Substitutions in a minibinder against an L,D-transpeptidase family protein

The target was an L,D-transpeptidase family protein from Alphaproteobacteria.

Target sequence: MKLVVTAPSPAATTATLSVNGKTYPCTLGRAGVTGPAEKTEGDGKTPLGVYPLRLLYYRADRVAKPETGLPLKVLTPETGWCEDPSHPDYNREISLPHPAGHDHMTRADALYDYVVVVGYNDSPVVTGKGSAIFIHLARPDFSPTAGCVGLRAEDMRELLKICNETSTIEIRLETGTVA

Starting binder sequence: QDFDFYNMDRRELKRYAKYFKEQYEYMQEYYERYYKQALKNGETEEEVKKAFEKLFRKFQKRQYRLLKALRRQ

Predicted complex (target, then binder):
Amino acid sequence: MKLVVTAPSPAATTATLSVNGKTYPCTLGRAGVTGPAEKTEGDGKTPLGVYPLRLLYYRADRVAKPETGLPLKVLTPETGWCEDPSHPDYNREISLPHPAGHDHMTRADALYDYVVVVGYNDSPVVTGKGSAIFIHLARPDFSPTAGCVGLRAEDMRELLKICNETSTIEIRLETGTVA
Amino acid sequence: QDFDFYNMDRRELKRYAKYFKEQYEYMQEYYERYYKQALKNGETEEEVKKAFEKLFRKFQKRQYRLLKALRRQ
Repeated sequence: MKLVVTAPSPAATTATLSVNGKTYPCTLGRAGVTGPAEKTEGDGKTPLGVYPLRLLYYRADRVAKPETGLPLKVLTPETGWCEDPSHPDYNREISLPHPAGHDHMTRADALYDYVVVVGYNDSPVVTGKGSAIFIHLARPDFSPTAGCVGLRAEDMRELLKICNETSTIEIRLETGTVA
Repeated sequence: QDFDFYNMDRRELKRYAKYFKEQYEYMQEYYERYYKQALKNGETEEEVKKAFEKLFRKFQKRQYRLLKALRRQ
């Protein structure tokens, strides 16, 4: 399946995710969207382009095992993601505790109860071009992310049922806009 | 990539000691919730205990090396 996120403008922090004729509201980075050539670590932007969906983490301590064709991993307190551009593990899963450690992915809030890894900047990883681009749950107030795509929980569960190892996400600007 | 505790000074080692303590507490809280969910799903106490021990094995090895390095300071 091909997921299509359409941002109405370069500064937009919300967008529409489309698949199989259905649409869902989603959140984007607090600084809008940008092309992958311009994106950098910490810029608060969601990368335009087409990317594979790599795997799904879920909080087995909070939610039932999701129905999906994506590769699954249980999210544990050992699970982290390296966002330090100077570390050789940049933009890869790491095991906590780690010298380049980051906050636990087992968050106190619900944002990472489901986390889809988007294959942005991972084949190969280019230092400083951005890391940790996921599809995860949106906050109840639908506030922007730091660059990820956020979905309502019921929409995520529905979406995951049709995702598999060949699924992609395209993040694009609405026709007639320029990033 | 693994920690290089022997090349750290006392201040760095104490910072990591706090980090490891916080990580241990967090892992324990997580496994209390996981234990309840796993039993609801029909897993045995032995299966849950084994999973818990596997998770902590790597952690305890690193913690031992950290404490050893601190004692040398």

All structures and effects on binding described here were computed predictions, and none was measured.

Mutant 1. Phe3Glu replaced a ring in the binder's N-terminal loop that lay against target Pro97, His98 and Pro99. The substitution was predicted to be neutral and was not kept. Glu3 only grazed the two prolines, and binder Gln1 and Tyr19 lost hydrogen bonds. New contacts, including binder Tyr16 with target Pro99, may have offset these losses.

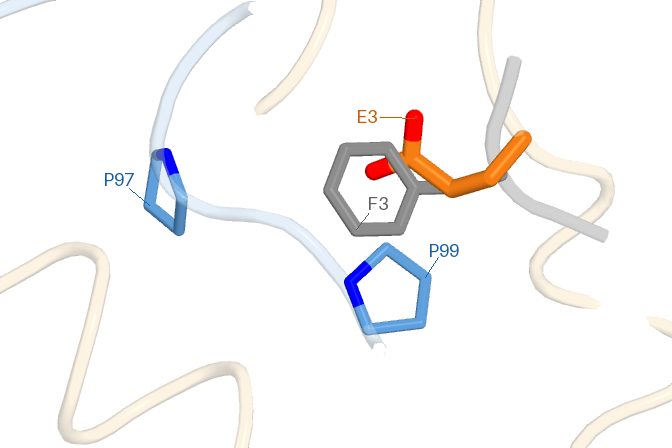
Phe3Glu near target Pro97 and Pro99, with the old binder overlaid on the new pose (old side chain gray, new orange, target residues blue). In every panel, a dashed line is a polar contact in that particular model; the discussion ignores those that don't recur across predictions.

Mutant 2. Gln23Tyr + Leu55Glu altered both binder helices. Gln23, in helix 1, had touched target Pro97 and hydrogen-bonded to His104 and the Pro77 backbone; Leu55, in helix 2, had rested on target Glu78. The mutant ranked lower. It could not be placed reliably, so crowding by tyrosine and repulsion between the glutamates remained conjectures.

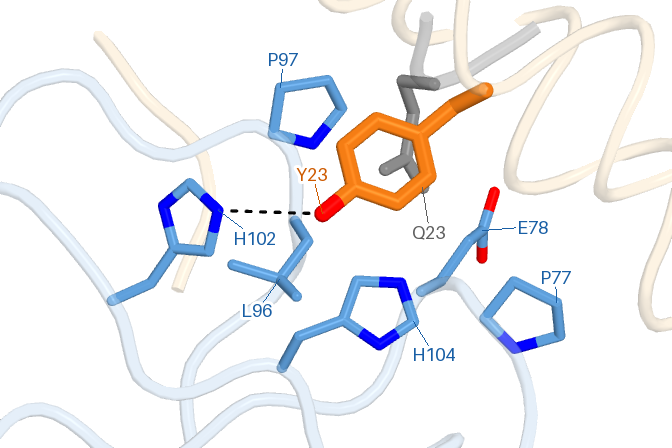
Gln23Tyr among target Pro77, Glu78, Leu96, Pro97 and His104.

Mutant 3. In Gln1Asn + Lys58Ile, the outgoing glutamine had contacted target His87 and hydrogen-bonded through its backbone to Asp89, while the helix 2 lysine had only brushed target Ser95. The pair was predicted to be deleterious. No dependable binding geometry emerged to show which substitution was responsible.

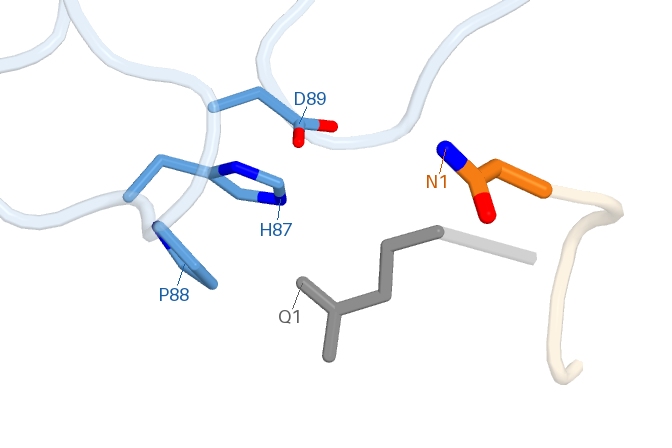
Gln1Asn near target His87, Pro88 and Asp89, with the mutant overlaid on the parent's pose.

Mutant 4. Phe20Tyr + Gln37Tyr introduced two tyrosines into helix 1, where Phe20 had leaned on target Pro97 and Gln37 had just reached target Ala60. This mutant ranked below the parent sequence, and its placement was uncertain. An unpaired hydroxyl at position 20 or excess bulk at 37 could have contributed.

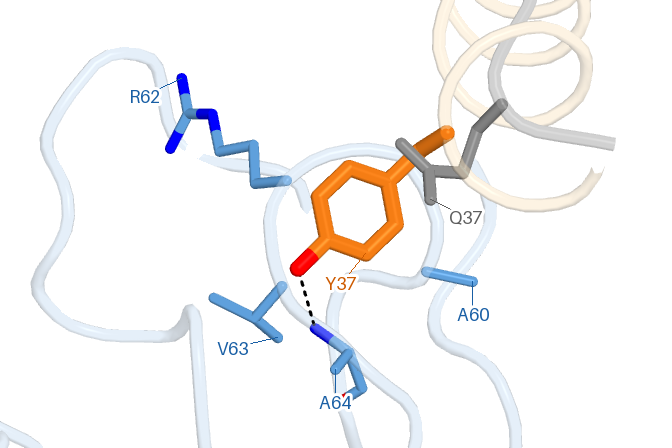
Gln37Tyr beside target Ala60, Arg62, Val63 and Ala64.

Mutant 5. Gln23His changed only the binder glutamine that bridged target Pro77, Pro97 and His104. It ranked higher and became the parent sequence. His23 gave up the glutamine's hydrogen bonds but nestled against target Pro77, Leu96, Pro97 and His104. A compact, flat, polar ring probably suited this partly hydrophobic site better than a flexible amide.

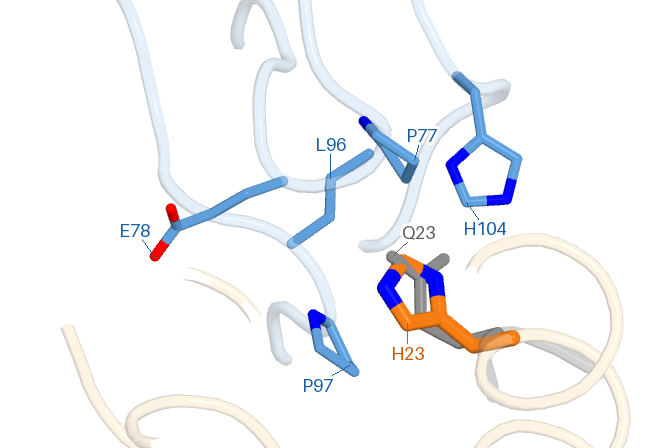
Gln23His among target Pro77, Leu96, Pro97 and His104.

Mutant 6. Gln1Asn + Tyr34Arg replaced the terminal glutamine, whose backbone bonded to target Asp89, and a helix 1 tyrosine lying on target Ala60 and Asp61. The combination was predicted to be beneficial, and both substitutions were carried forward. The Asn1 backbone bonded to target His98, Arg34 retained the tyrosine's partners, and binder Gln37 gained target Val63. A positive charge near target Asp61 plausibly helped, although neither substitution was tested alone.

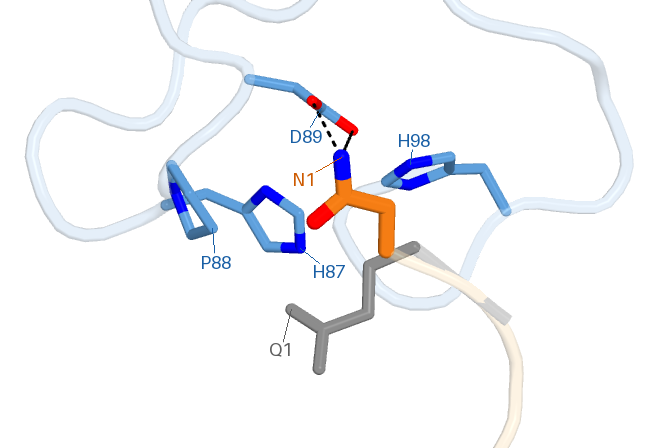
Gln1Asn with target His87, Pro88, Asp89 and His98.

Mutant 7. Tyr16Ala + Gln37Val shortened two helix 1 side chains. Tyr16 had scarcely reached target Pro99, whereas Gln37 had contacted target Asp61, Arg62 and Val63. The mutant ranked higher and was adopted as the parent sequence. Ala16 made no lasting contact and Val37 kept only Asp61, but binder Asn1 gained target Pro88, and binder Asn41 reached target Val63 and hydrogen-bonded to the Ala60 backbone. The smaller side chains may have let other residues settle closer.

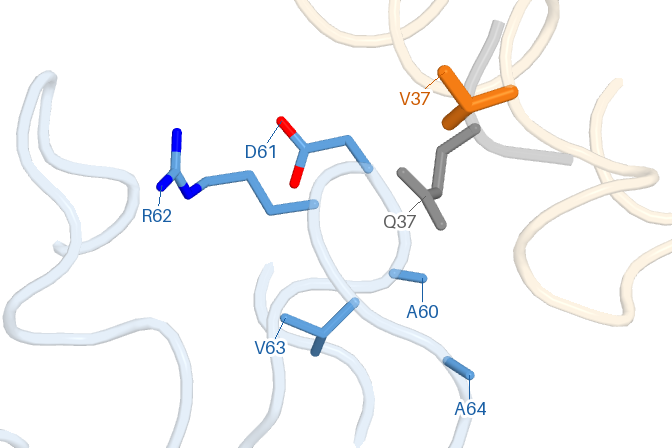
Gln37Val beside target Ala60, Asp61, Arg62 and Val63.

Mutant 8. Asp2Ser + Phe3Trp modified the N-terminal loop, where Asp2 had skimmed target Pro97 and Pro99, and Phe3 had covered both prolines and His98. The ranking was essentially unchanged, so the parent sequence stayed. Ser2 met target His98 and Pro99, while Trp3 preserved the ring contacts and bonded to the target Pro97 backbone. Binder Asn1, however, lost target Pro88 and Asp89, perhaps cancelling the gains.

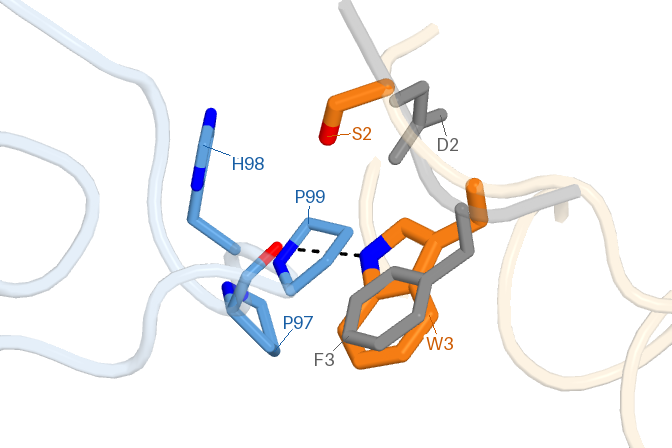
Asp2Ser + Phe3Trp against target Pro97, His98 and Pro99.

Mutant 9. Tyr30Phe + Arg34Lys made two conservative changes in helix 1. Tyr30 had contacted target Asp61, Thr76, Pro77 and Thr106 and hydrogen-bonded to the Leu75 backbone; Arg34 had lain across target Ala60 and Asp61. The prediction was strongly deleterious. Lacking the hydroxyl, Phe30 lost the bond and the Thr76 contact, Lys34 found no stable partner, and binder Asn41 lost its contacts. The hydroxyl, the guanidinium group or both probably secured this end of the helix.

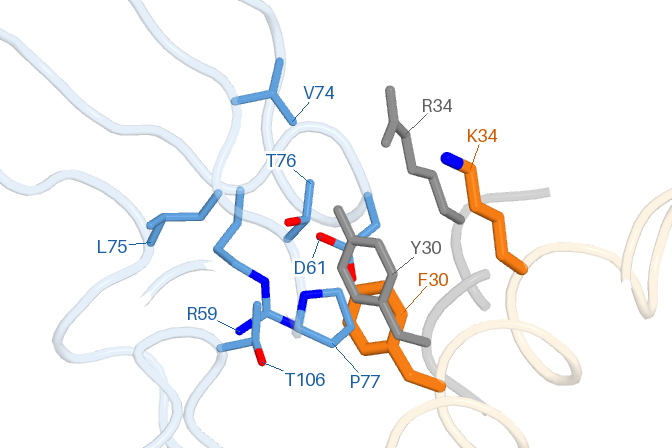
Tyr30Phe + Arg34Lys near target Asp61, Leu75, Thr76, Pro77 and Thr106.

Mutant 10. Met27Tyr exchanged a helix 1 methionine that rested on target Pro77. It ranked far below the parent sequence, and no trustworthy arrangement of the complex was obtained. A rigid ring may have been harder to accommodate than methionine in this particular background.

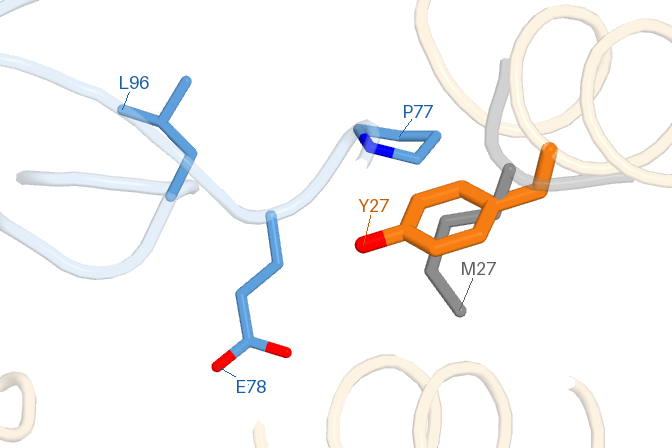
Met27Tyr near target Pro77, Glu78 and Leu96.

Mutant 11. Arg34Tyr + Glu43Ile restored the original tyrosine where arginine had contacted target Ala60 and Asp61, and replaced a binder loop glutamate that grazed Ala60. The mutant ranked much lower. Tyr34 touched the same residues as the arginine and Ile43 made no persistent contact, while binder Tyr30 lost target Thr106 and binder Asn41 lost target Ala60 and Val63. Together with mutants 6 and 9, this suggested a preference for arginine at 34, though each comparison included a second substitution.

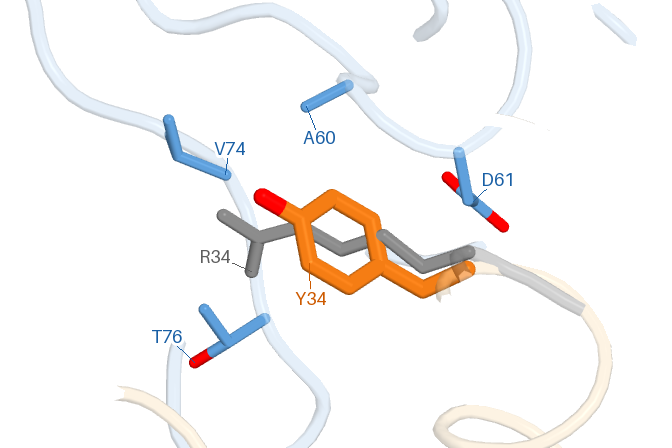
Arg34Tyr with target Ala60, Asp61, Val74 and Thr76.

Mutant 12. Met27Tyr + Arg62Lys replaced the methionine on target Pro77 and a helix 2 arginine that had touched target Pro97 and bonded to its backbone. Predicted to be beneficial, the pair entered the parent sequence. Tyr27 lay on Pro77, and Lys62 hydrogen-bonded to the backbones of target Ser95 and Pro97. Binder His23 traded its packing against Pro77 for a bond to that backbone, while binder Tyr26 lost its bonds to target Thr106. Only Lys62 distinguished this mutant from mutant 10, so it apparently allowed a fit that accommodated Tyr27; its effect alone was not tested.

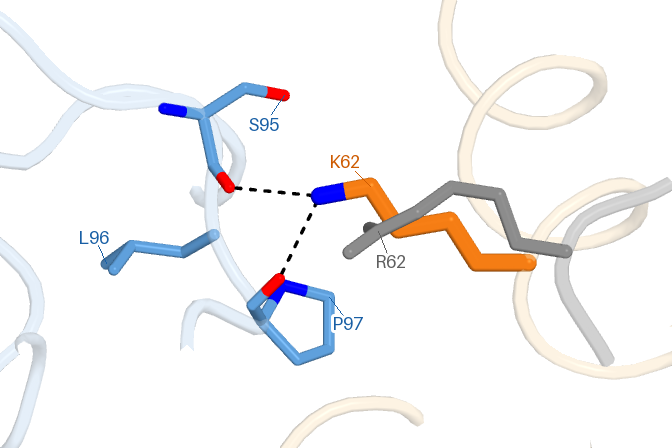
Binder Arg62Lys beside target Ser95, Leu96 and Pro97.

Mutant 13. Phe20Ser + Tyr26Gln removed two helix 1 rings, which had contacted target Pro97 and His104, respectively. The mutant fell far below the parent sequence. Ser20 hardly reached the proline, whereas Gln26 stayed on the histidine and added a hydrogen bond. Binder Asn1 also lost interactions with target His87, Pro88 and Asp89. Reduced hydrophobic cover over Pro97 was a likely cause.

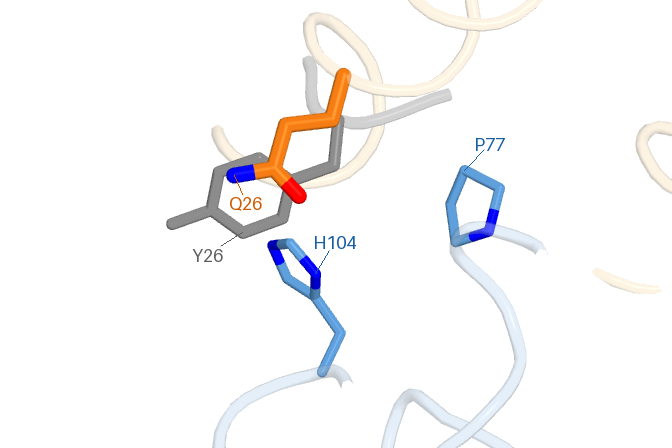
Tyr26Gln near target Pro77 and His104.

Mutant 14. Asp2Glu + Phe3Pro changed the binder loop facing target Pro97, His98 and Pro99, which Asp2 had touched lightly and Phe3 closely. The pair was predicted to be highly deleterious. Pro3 contacted target Ser95, Pro97 and His98, and Glu2 bonded to Ser95. Binder Asn1 exchanged interactions at target His87 and Pro88 for backbone bonds with Glu93 and Ser95, and binder Tyr19 lost its bond to target His98. Proline's constrained backbone may have redirected the loop, at a cost the new bonds did not repay.

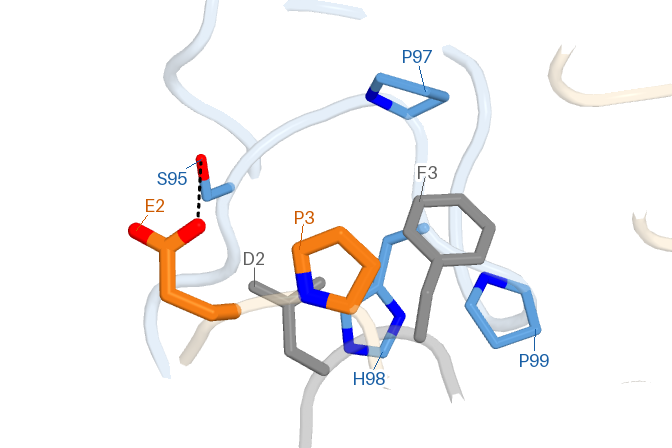
Asp2Glu + Phe3Pro near target Ser95, Pro97, His98 and Pro99, with the old binder overlaid on the new pose.

Mutant 15. Tyr19Ile + Tyr26Gln replaced two helix 1 tyrosines. Tyr19 had lain on target Pro97 and bonded to the His98 and Gly101 backbones, and Tyr26 had touched target His104. The mutant ranked lower. Gln26 maintained its contact, but Ile19 only skimmed target Pro97 through Pro99. Isoleucine lacks tyrosine's reach and hydroxyl, which offered a likely explanation without excluding a role for Gln26.

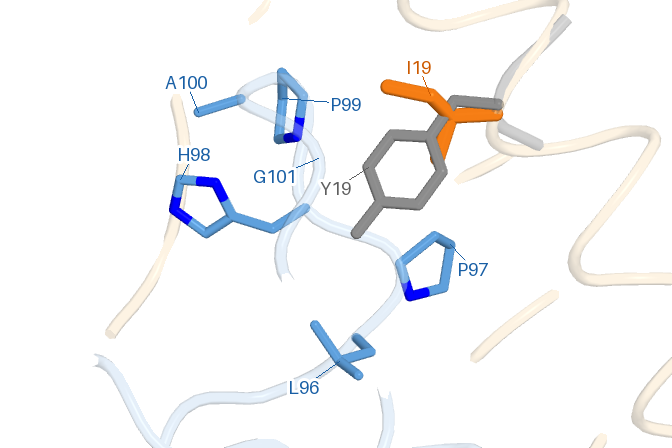
Tyr19Ile along target Leu96 through Gly101.

Mutant 16. Phe3Pro + His23Ile removed the ring covering target Pro97 through Pro99 and the histidine that touched target Leu96 and Pro97 while bonding to the Pro77 backbone. The ranking dropped sharply. Ile23 contacted all three of the histidine's partners but could not supply the bond. Pro3 sat against target Ser95 and His98, with binder Asn1 again diverted to Ser95. Both the displaced loop and the loss of the polar ring may have mattered.

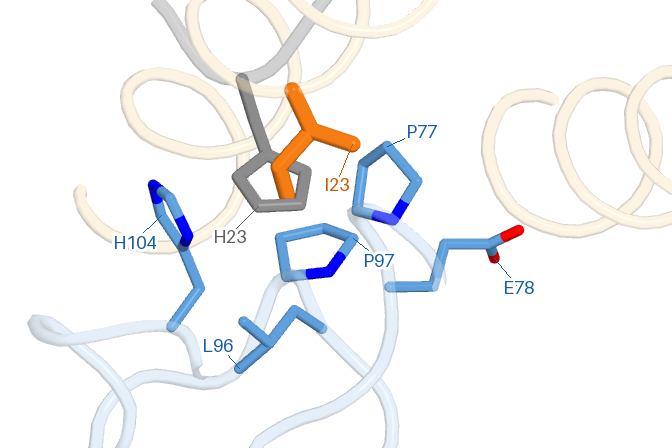
His23Ile among target Pro77, Leu96, Pro97 and His104.

Mutant 17. Phe20Ser alone replaced a helix 1 ring resting on target Pro97. It was predicted to be strongly deleterious, and the binder's position became uncertain. This substitution could therefore have accounted for mutant 13 by itself, presumably because a small polar side chain could not replace the ring's contact with proline.

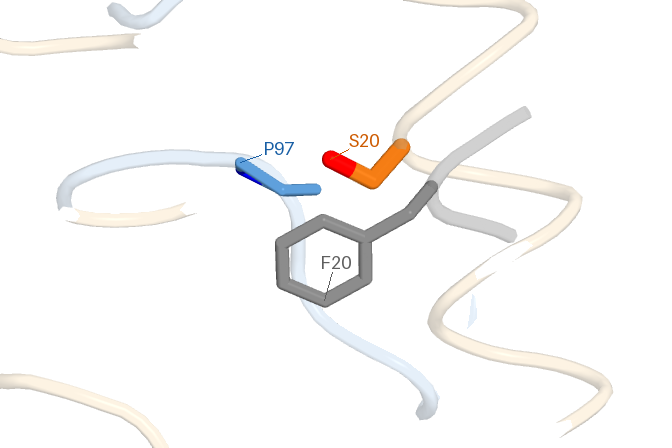
Phe20Ser beside target Pro97.

Mutant 18. Arg15Lys + His23Ile changed a helix 1 arginine without a regular target partner and the histidine between target Pro77, Leu96 and Pro97. It ranked far lower than the parent sequence. Lys15 remained unengaged, Ile23 touched only Pro77 and Leu96, and binder Asn1 lost its bonds to target His87 and Asp89. New contacts from binder Tyr27 and Phe59 to target Glu78 did not compensate. Isoleucine was the likelier cause, consistent with mutant 16.

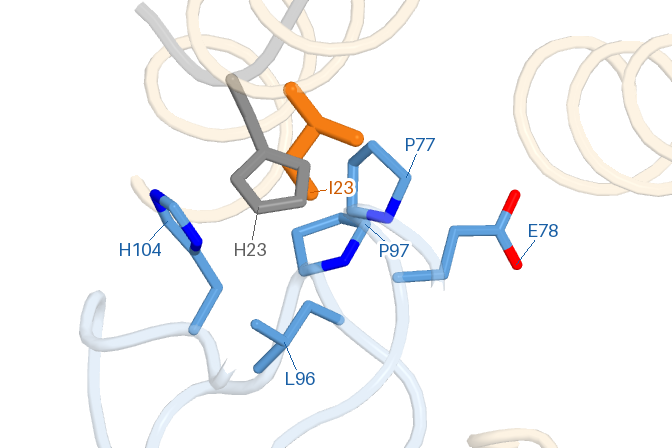
His23Ile with target Pro77, Glu78, Leu96 and Pro97.

The best design overall was mutant 12, which ranked far above the starting binder and had a confidently predicted interface. It carried Gln1Asn + Tyr16Ala + Gln23His + Met27Tyr + Tyr34Arg + Gln37Val + Arg62Lys.

Final binder sequence: NDFDFYNMDRRELKRAAKYFKEHYEYYQEYYERRYKVALKNGETEEEVKKAFEKLFRKFQKKQYRLLKALRRQ

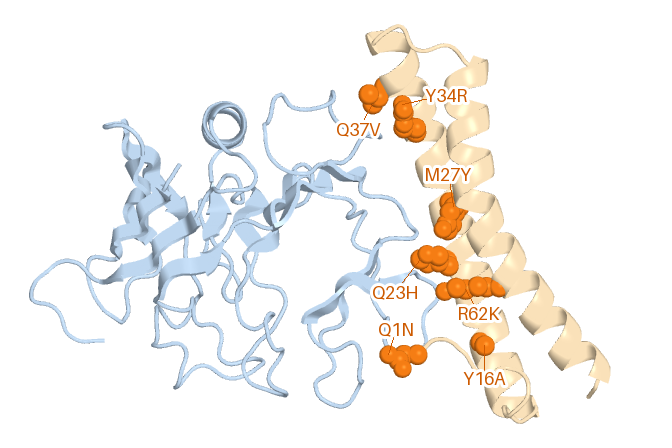
The whole final complex, with the target pale blue, the binder pale orange and side chains differing from the start as orange spheres.

For this target, the predictions favored rings against its loop prolines, supported by hydrogen bonds to its backbone. Binder Phe3, Tyr19, Phe20, His23 and Phe59 gathered around target Pro97. The clearest evidence supported phenylalanine at 20 and histidine at 23, whereas position 3 tolerated glutamate or, alongside Ser2, tryptophan. Paired substitutions suggested keeping the backbone-bonding tyrosines at 19 and 30. Binder Tyr27, on target Pro77, was favored only together with Lys62.

Around target Asp61, the preferred binder offered a salt bridge from Arg33, a neighboring Arg34 and a small Val37, the last introduced with Ala16. Binder Lys58 paired with target Glu78, and binder Asn1 held target His87 through Asp89. The predictions disfavored serine at 20 and combinations containing proline at 3, isoleucine at 19, isoleucine or tyrosine at 23, glutamine at 26, or replacements of Tyr30 or Arg34.